Designing an antibody Fv against cob(I)yrinic acid a,c-diamide adenosyltransferase

Target sequence: MIILYTGDGKGKTTAALGAAIRALGYGERVIIIQFLKSWKTGETLFLEELKKKNKNIEYYHFGSKEFITKKQNIKEARRTSKNVRLINKGDKEKAEKALELFIKKTRQTKQTRKEQQKPFLIVLDEINLTIHFKLLNKRSVLKAIKQASKQGINIILTGRYAPKEFYEIADLITEMKSKKHPFDKGILAKKGIDF

Starting Fv, numbered sequentially along each chain: VH: EVQLVESGGGLVQPGGSLRLSCAASGFTFRSYVMTWVRQAPGKGLEWIGYIIPKVGLTYYASWAKSRSTISRDTSKNTVYLQMGSLRAEDMAVYYCAREVAKDGSYIDAWGQGTTVTVSS VL: AIRMTQSPSSFSASTGDRVTITCQASESIDDELSWYQQKPGKAPKLLIYYADKLQSGVPSRFSGSGSGTDFTLTISSLQPEDFATYYCAQNDSSSDQDTVFGGGTKVEIK

Structure prediction before any mutation:
């Protein structure tokens, strides 16, 4: 099953992590791959501890400790984050490395079924923006997702600006729309809710 | 045999609006992206916007965003374009197009077009 | 937004000529480029997708090549029905534009 969580509202990553928790609760193998970001949040702190204690979860993050964006967006991004920079070659290399890891984790090494279990669920967090920023080749990503799904692996894709091809291949689509936001009233991001 | 049939063209006045329809047949409507493209007399092709019929998601060229609405009726396999505040530069042939969005995107089928003339 | 520069804008050719049309993207679009043929008074017709894939029913004298920013449409031996205008296009998402067409290349009979 291919699942798309997209839109401009809150909850995309949280929904994906909730699905991961459910799968882990049934003893299933889960892999979480985060693109674009490498800074600490409440969920990263929890996942780093969880992976030490639970053999069914793997957690990888690739990206910048800085918020990255394109030139036309830099001014707006700086209003909401202190640590912003333009996309560079290193960001592309990190995203490509994350995709290579995804492909590696989806390959069956299937002569030893007792010893090696294919993942039940893989979360590709923020992969939508990697395509929007042109850090990854869109057709290569689509091919990798389709091949993994054909093997019976469930895949969650998250992020704003999902490419139209993701809407086509997805079996389940949830679009999270912002209706009302605390920032519209000058209320800042709250630790433990927003990060 | 894929068919895309535009209708609703004709003469409009400056400041007026257009309402175009595109009837689709010969394919699974919900499995494709539907796109509007126009061509002014003697000019090139200009993308207007698209709709994903499966979910109703639309996306517009920046010049079209403030005065255009693309919609669909999946029960009629039909896509619509509404555009207001028409000017002389909006005089064009308006094409409906089908877009494959599986392994990447490209337009693989075009309608015959419908002509919108804006009086001077 | 990505700009597509197509050259030449027009030229005259004879039946049997080898014809080459180029298209340049302002930034890398990998292989997300298509080529269209348009005859006077007709809708465009797809020739090539993903830079080098021939659409079903298109004669094998048409071929595409390139990746990244530089792309070429080639007609190996021009036929009478090939006198038309050719457009390149890229379908890549951006903040203000999804599809960008080149300016066109008109192939005229000499």
């Amino acid at each position: 099953m291919i699942i798309l969580y997209t839109g401009d509202g809150k909850g995309k990553t949280t929904a994906a992590l909730g699905a991961a928790i459910r799968a882990l609760g049934y003893g299933e193998r889960v892999i979480i791959i985060q693109f674009l970001k490498s800074w600490k949040t409440g969920e990263t702190l929890f996942l780093e501890e969880l992976k030490k204690k639970n053999k069914n979860i793997e957690y990888y993050h690739f990206g910048s400790k800085e918020f990255i964006t394109k030139k036309q967006n830099i001014k707006e991004a700086r209003r909401t984050s202190k640590n912003v920079r333009l996309i560079n070659k290193g960001d592309k290399e990190k995203a490509e490395k994350a995709l290579e890891l995804f492909i590696k984790k989806t390959r069956q090494t299937k002569q030893t079924r007792k010893e090696q279990q294919k993942p039940f669920l893989i979360v590709l967090d923020e992969i939508n923006l990697t395509i929007h920023f042109k850090l990854l080749n869109k057709r290569s990503v689509l091919k990798a997702i389709k091949q993994a799904s054909k093997q019976g692996i469930n895949i969650i894709l998250t992020g704003r600006y999902a490419p139209k091809e993701f809407y086509e291949i997805a079996d389940l689509i949830t679009e999270m729309k912002s209706k009302k936001h605390p920032f519209d009233k000058g209320i800042l991001a709250k630790k433990g809710i927003d990060f | 045999e894929v068919q895309l049939v535009e209708s609703g063209g004709g003469l409009v006045q400056p400041g007026g609006s257009l309402r175009l329809s595109c009837a689709a047949s010969g394919f699974t409507f919900r499995s494709y992206v539907m796109t509007w493209v126009r061509q002014a007399p003697g000019k090139g092709l200009e993308w207007i916007g698209y709709i994903i019929p499966k979910v109703g998601l639309t996306y517009y060229a920046s010049w079209a965003k403030s005065r255009s609405t693309i919609s669909r009726d999946t029960s009629k396999n039909t896509v619509y374009l509404q555009m207001g505040s028409l000017r002389a530069e909006d005089m064009a042939v308006y094409y409906c197009a089908r877009e494959v969005a599986k392994d990447g995107s490209y337009i693989d089928a075009w309608g015959q077009g419908t002509t919108v003339t804006v009086s001077s | 937004a990505i700009r597509m520069t197509q050259s030449p804008s027009s030229f005259s050719a004879s039946t049997g000529d080898r014809v080459t049309i180029t298209c340049q993207a302002s930034e890398s679009i990998d292989d997300e480029l298509s080529w269209y043929q348009q005859k006077p008074g007709k809708a465009p017709k797809l020739l090539i997708y993903y830079a080098d894939k021939l659409q079903s029913g298109v004669p094998s004298r048409f071929s595409g090549s390139g990746s990244g920013t530089d792309f070429t449409l080639t007609i190996s031996s021009l036929q009478p029905e090939d006198f038309a205008t050719y457009y390149c296009a890229q379908n890549d998402s951006s903040s203000d534009q999804d599809t960008v067409f080149g300016g066109g290349t008109k192939v005229e009979i000499k």

All structures and binding outcomes here are computed, and none has experimental support.

Is a design swapping VH serine 31 to glycine, VL tyrosine 50 to tryptophan and VL serine 94 to glycine worth pursuing? Yes, it is predicted to bind better and becomes the baseline. VL Trp50 lies against the target's Arg139, as tyrosine did, and its broader ring may cover that cation better. VH Gly31 still grazes the target's Glu168, while beside VL Gly94, Ser95 settles against the target's His132. No single swap can claim the gain.

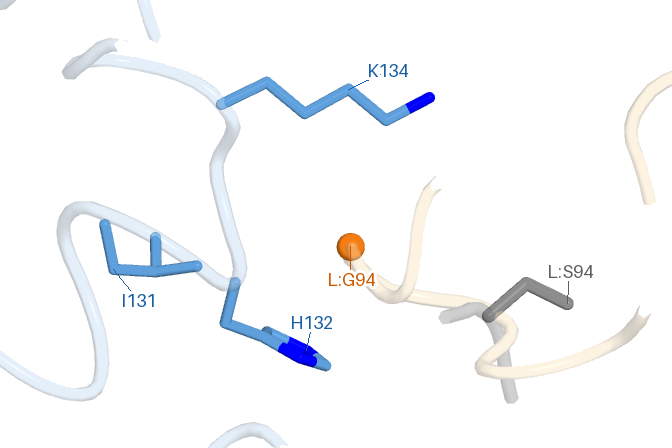
VL serine 94 to glycine near target Ile131, His132 and Lys134, old binder overlaid on the new pose, with the old side chain gray, the new orange and the target blue. Each close-up shows one of several predicted models, with close polar atoms joined by dashes; a bond that most other predictions lack is treated as absent in the text.

Does swapping VH alanine 101 to serine, VL glutamate 32 to tyrosine and VL tryptophan 50 to tyrosine enhance binding? No, it greatly reduces predicted binding. VH Ser101 still touches the target's Glu165. VL Tyr32 gains a hydrogen bond to the backbone of the target's Arg139 but gives up the salt bridge to Lys138. That lost charge and the smaller ring at VL 50 are both plausible costs.

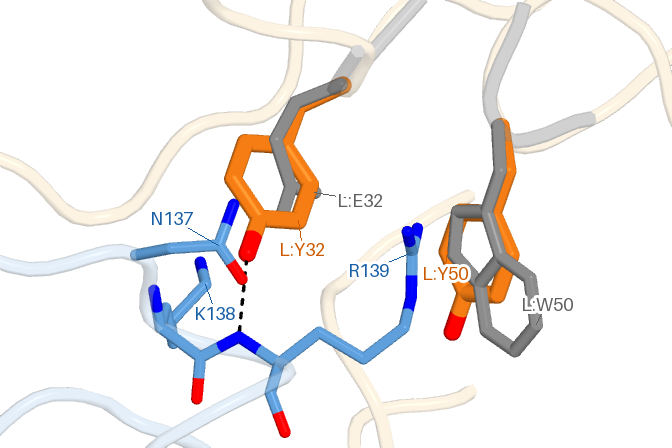
VL glutamate 32 and tryptophan 50, each to tyrosine, with target Asn137, Lys138 and Arg139.

True or false: swapping VL aspartate 31 to asparagine, aspartate 92 to asparagine and glycine 94 to aspartate would favor binding. False; the prediction is far worse, with no reliable placement of the Fv. In the baseline, VL Asp31 and Asp92 pair with the target's Arg139 and Lys134. Neutral amides cannot make salt bridges, but without a dependable structure that explanation is tentative.

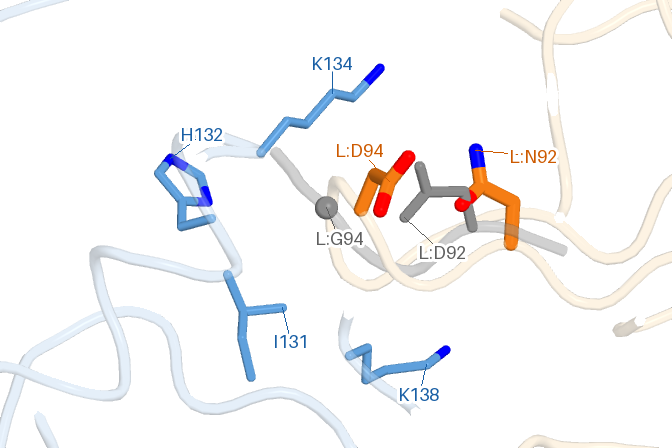
VL aspartate 92 to asparagine and glycine 94 to aspartate, with target Ile131, His132, Lys134 and Lys138.

Is complex formation favored or disfavored by swapping VH lysine 102 to phenylalanine, VL tryptophan 50 to tyrosine and VL glutamine 97 to lysine? Disfavored, the prediction says. VH Phe102 gains a backbone hydrogen bond to the target's Lys146, and VL 97 remains peripheral. VL Ser95 loses its hydrogen bond to the target's Lys70, and the ring against Arg139 shrinks again, either of which may contribute.

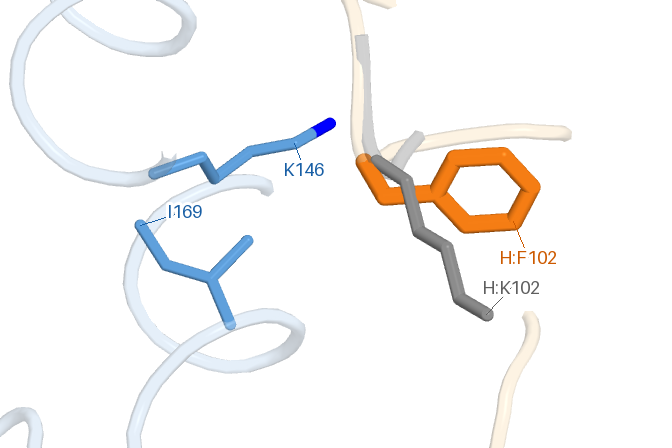
VH lysine 102 to phenylalanine, with target Lys146 and Ile169.

Is it worth swapping VH tyrosine 50 to phenylalanine, VH aspartate 103 to glutamate and VL aspartate 30 to tryptophan? Not for predicted binding, which is about the same, so the baseline stays. VH Phe50 still meets the target's Lys164, and VH Glu103 preserves the salt bridge to Lys146 and the backbone hydrogen bond to Arg139. Where aspartate merely brushed the target's Asn137, VL Trp30 spreads across Lys134, Leu136 and Asn137. More contact does not guarantee improvement.

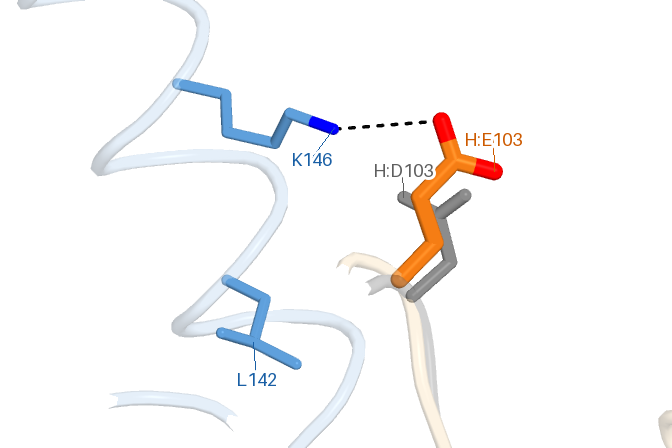
VH aspartate 103 to glutamate, with target Leu142 and Lys146.

Does swapping VH aspartate 103 to glutamate and VL aspartate 30 to tryptophan, now with VL serine 95 to glycine, enhance binding? Yes, predicted binding improves, and all three swaps enter the baseline. VH Glu103 and VL Trp30 behave as before. VL Gly95 gives up the target's Lys70 but still hydrogen bonds to His132 through its backbone, and VL Asn91 gains a hydrogen bond to the target's Lys164. The edge over the previous design could come from the glycine, from retaining VH Tyr50, or both.

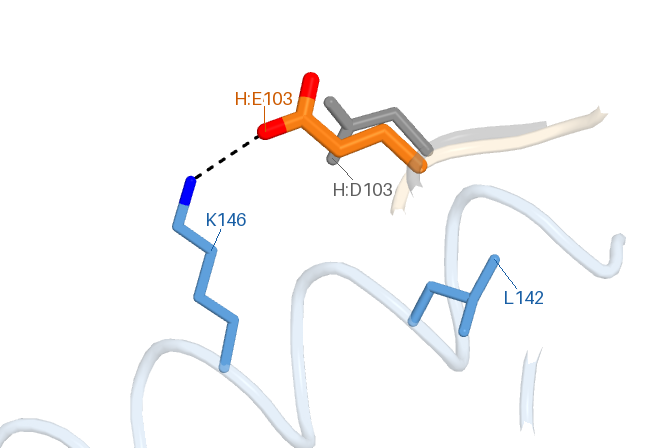
VH aspartate 103 to glutamate beside target Leu142 and Lys146.

True or false: swapping VL aspartate 92 to serine would favor binding. True in the prediction, and this becomes the baseline. The aspartate by now pairs with the target's Lys138, but also sits near the like-charged Glu165. Serine hydrogen bonds to the target's Lys164 and, through its backbone, to Lys138. Removing repulsion while keeping polar contacts probably outweighs losing the salt bridge and the bond from VL Gly95 to the target's His132.

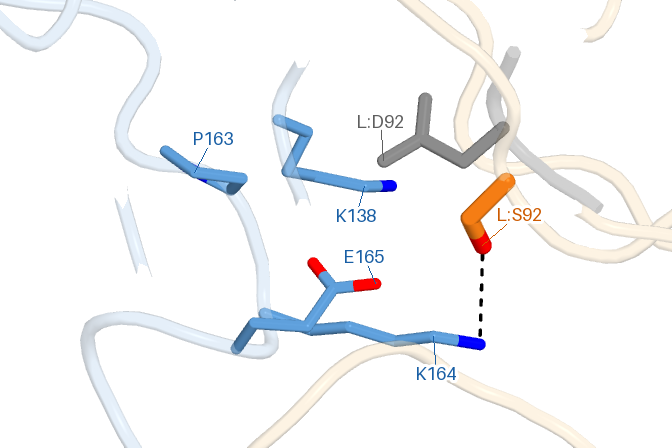
VL aspartate 92 to serine, with target Lys138, Pro163, Lys164 and Glu165.

Is complex formation favored or disfavored by swapping VL glycine 94 to tyrosine? It is predicted to be disfavored. The ring rests against the target's Ile131, Lys134 and Lys138, which glycine only skimmed, but VL Ser92 loses its hydrogen bonds to Lys138 and Lys164. The bulk seems to disturb a loop whose existing contacts are worth more.

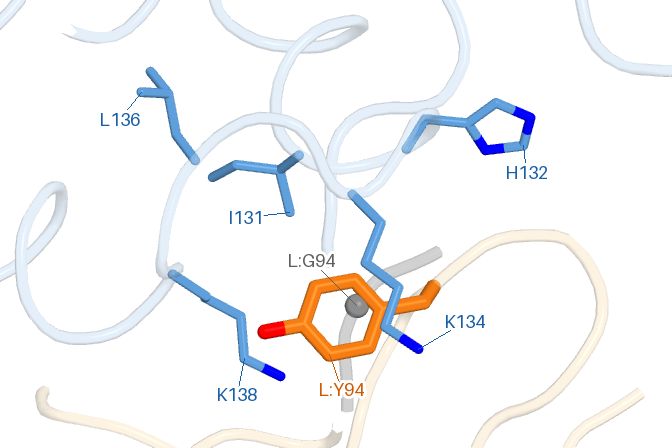
VL glycine 94 to tyrosine, with target Ile131, His132, Lys134, Leu136 and Lys138.

Is a design swapping VH tyrosine 32 to glutamine, tyrosine 50 to phenylalanine and isoleucine 52 to leucine worth pursuing? No, it is predicted to bind far worse. VH Gln32 loses a faint contact with the target's Glu168. VH Phe50 holds on to the target's Lys164, but VH Leu52 lets go of it and touches only Tyr167. VH Lys54 also loses its bond to that tyrosine's backbone, suggesting that modest shape changes unsettle this patch.

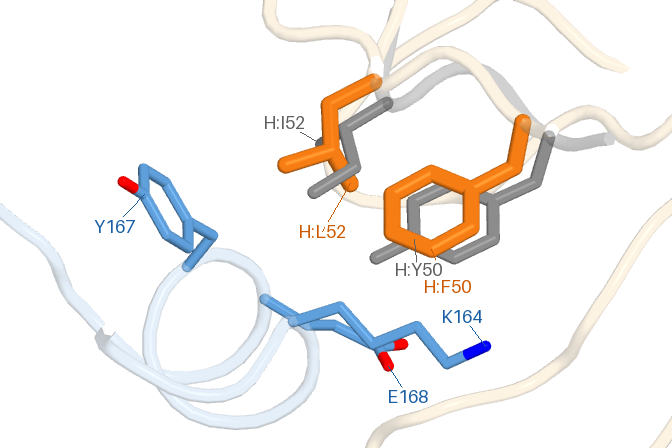
VH isoleucine 52 to leucine and tyrosine 50 to phenylalanine, with target Lys164, Tyr167 and Glu168.

Does swapping VH glycine 104 to tryptophan enhance binding? No, predicted binding falls sharply. Despite its size, the ring makes only glancing contact with the target's Lys138, Leu142 and Glu165. VH Lys102 comes away from the target's Glu168 and Ile169, and VH Glu103 loses its backbone bond to Arg139. The glycine probably lets this loop adopt the shape its neighbors need.

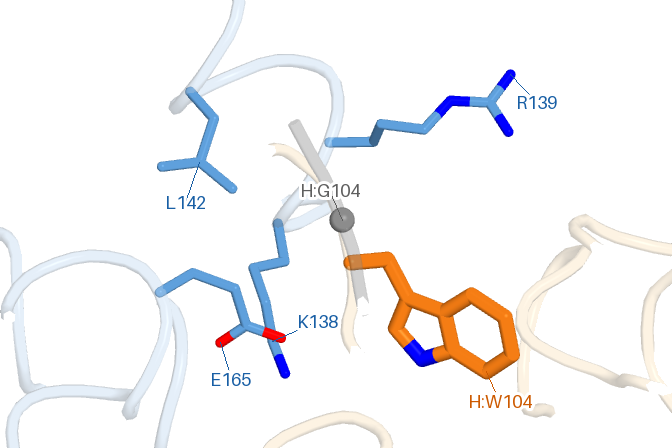
VH glycine 104 to tryptophan, with target Lys138, Arg139, Leu142 and Glu165.

True or false: swapping VH arginine 30 to glutamate, isoleucine 52 to arginine and leucine 57 to phenylalanine would favor binding. False; predicted binding is far worse, and the Fv finds no convincing position. In the baseline, VH Ile52 and Leu57 lean on the target's Tyr167. Arginine at VH 52 could bring positive charge beside the target's Lys164, and glutamate at VH 30 negative charge near Glu168, though both are guesses.

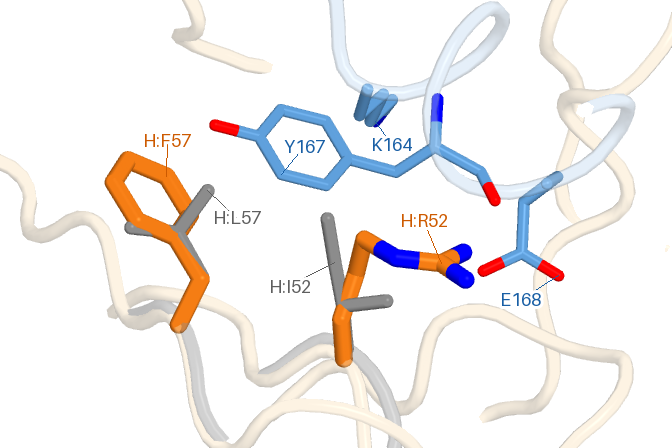
VH isoleucine 52 to arginine and leucine 57 to phenylalanine, overlaid on the baseline pose, with target Lys164, Tyr167 and Glu168.

Is complex formation favored or disfavored by swapping VH glycine 31 to phenylalanine, leucine 57 to arginine and serine 105 to alanine? Strongly disfavored in the prediction, and the modelled arrangement is too uncertain to read. Alanine lacks the hydroxyl that VH Ser105 offers the target's Glu165, and arginine replaces a nonpolar partner of the target's Tyr167. Either could matter, as could the added bulk at VH 31.

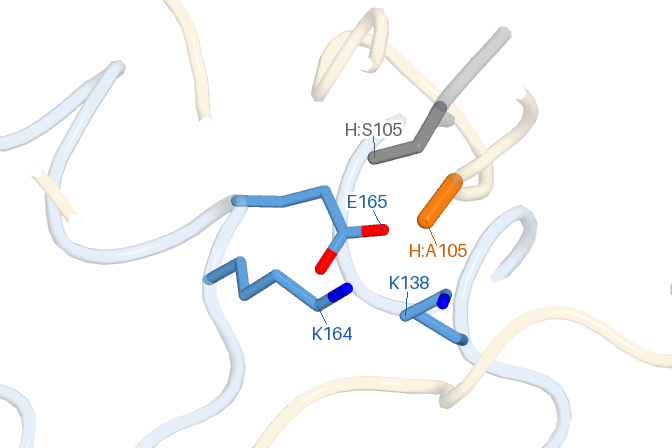
VH serine 105 to alanine, with target Lys138, Lys164 and Glu165.

Is it worth swapping VH glycine 31 to asparagine, valine 33 to tyrosine and valine 55 to tyrosine? No, predicted binding is far worse. VH Asn31 stays marginal, VH Tyr33 hydrogen bonds to the backbone of the target's Lys164 and Glu168, and VH Tyr55 reaches the target's Ile173. Yet VH Ile52 leaves Lys164, and VH Lys54 loses its bonds to the backbone of the target's Tyr167 and Glu168. The larger rings appear to displace established contacts.

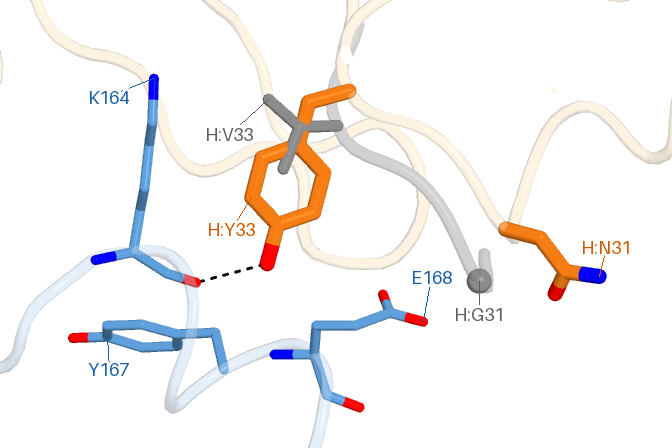
VH valine 33 to tyrosine and glycine 31 to asparagine, with target Lys164, Tyr167 and Glu168.

Does swapping VH glycine 31 to serine, VL aspartate 31 to glutamate and VL glycine 95 to lysine enhance binding? No, it reduces predicted binding. VL Glu31 keeps the salt bridge to the target's Arg139 and adds a hydrogen bond to Asn137, while VH Ser31 and VL Lys95 make only light contact. VL Ser92 loses its bond to the target's Lys164, perhaps because replacing the nearby glycine alters that loop.

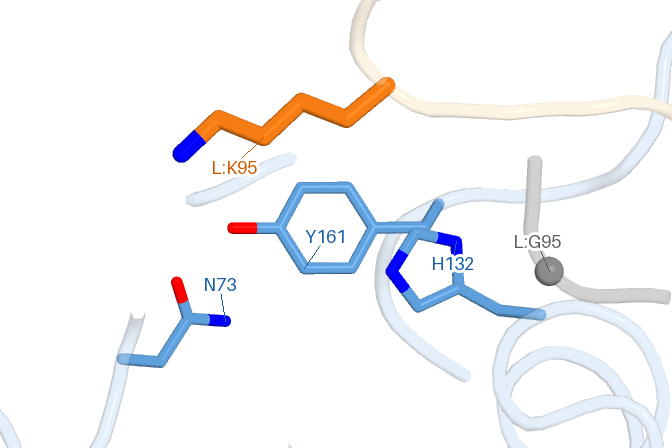
VL glycine 95 to lysine, old binder overlaid on the new pose, with target Asn73, His132 and Tyr161.

True or false: swapping VL tryptophan 30 to aspartate, tryptophan 50 to tyrosine and serine 92 to aspartate would favor binding. False; these reversions leave predicted binding far worse. VL Asp30 hydrogen bonds to the target's Asn137 but no longer covers Lys134 and Leu136, and VL Tyr50 offers Arg139 a smaller ring. VL Asp92 loses the serine's hydrogen bonds, and VL Glu32 now sits near the target's Glu165, so repulsion may add to the cost.

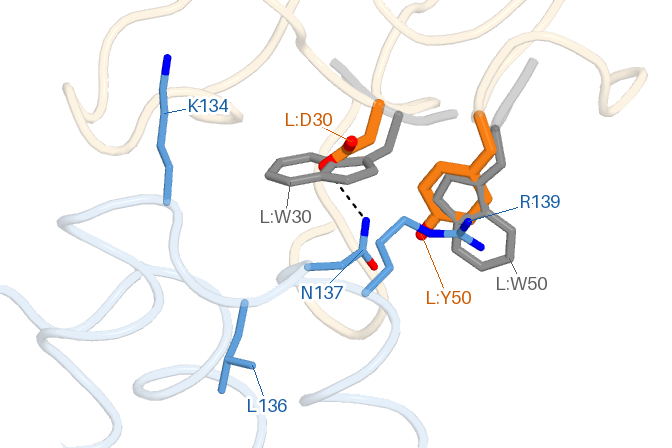
VL tryptophan 30 to aspartate and tryptophan 50 to tyrosine, with target Lys134, Leu136, Asn137 and Arg139.

Is complex formation favored or disfavored by swapping VH arginine 30 to glutamate, tyrosine 50 to asparagine and isoleucine 52 to leucine? It is predicted to be strongly disfavored. VH Glu30 has no lasting contact, and VH Asn50 scarcely reaches the target's Lys164, against which the ring lay. VH Leu52 keeps both Lys164 and Tyr167 this time, so the missing ring is a likelier suspect, though no design isolates it.

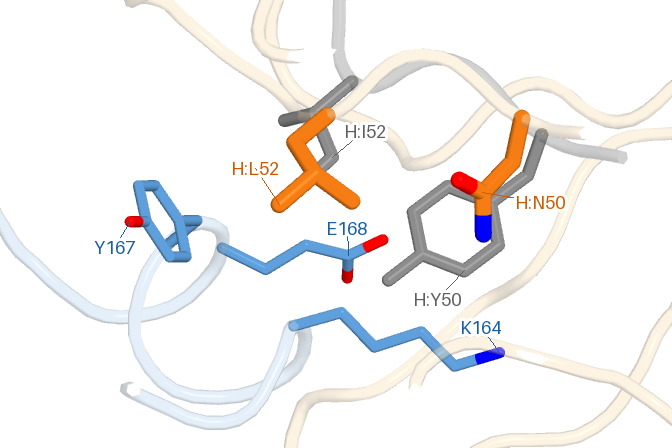
VH isoleucine 52 to leucine and tyrosine 50 to asparagine, with target Lys164, Tyr167 and Glu168.

The best design is therefore the baseline that gains VL Ser92, also carrying VH Gly31 and Glu103 and VL Trp30, Trp50, Gly94 and Gly95. It is predicted to bind far better than the start, with a confidently modelled interface.

Final sequence: VH: EVQLVESGGGLVQPGGSLRLSCAASGFTFRGYVMTWVRQAPGKGLEWIGYIIPKVGLTYYASWAKSRSTISRDTSKNTVYLQMGSLRAEDMAVYYCAREVAKEGSYIDAWGQGTTVTVSS VL: AIRMTQSPSSFSASTGDRVTITCQASESIWDELSWYQQKPGKAPKLLIYWADKLQSGVPSRFSGSGSGTDFTLTISSLQPEDFATYYCAQNSSGGDQDTVFGGGTKVEIK

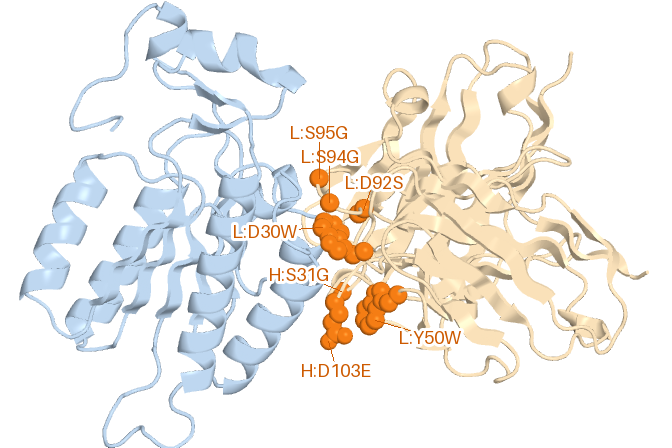
The final complex, target pale blue and binder pale orange, with side chains that differ from the start as orange spheres.

What does this target want? The predictions favor surrounding its Lys164 with an acid at VH 99, a ring at VH 50 and neutral hydrogen-bonding groups at VL 91 and 92. Along the target's Lys164 to Glu168 helix they favor compact nonpolar residues at VH 33, 52, 55 and 57, with VH Lys54 bonding to the backbone and VH Ser105 to Glu165. The target's Arg139 suits an acid at VL 31 and tryptophan at VL 50, its Lys146 an acid at VH 103, and its Lys134 to Asn137 stretch tryptophan at VL 30, although these preferences are not tested singly.

The clearest warnings come from single swaps: avoid aspartate at VL 92, near the target's Glu165, and large rings in place of glycine at VL 94 or VH 104. In these predictions, a new contact seldom repays the disruption of those already in place.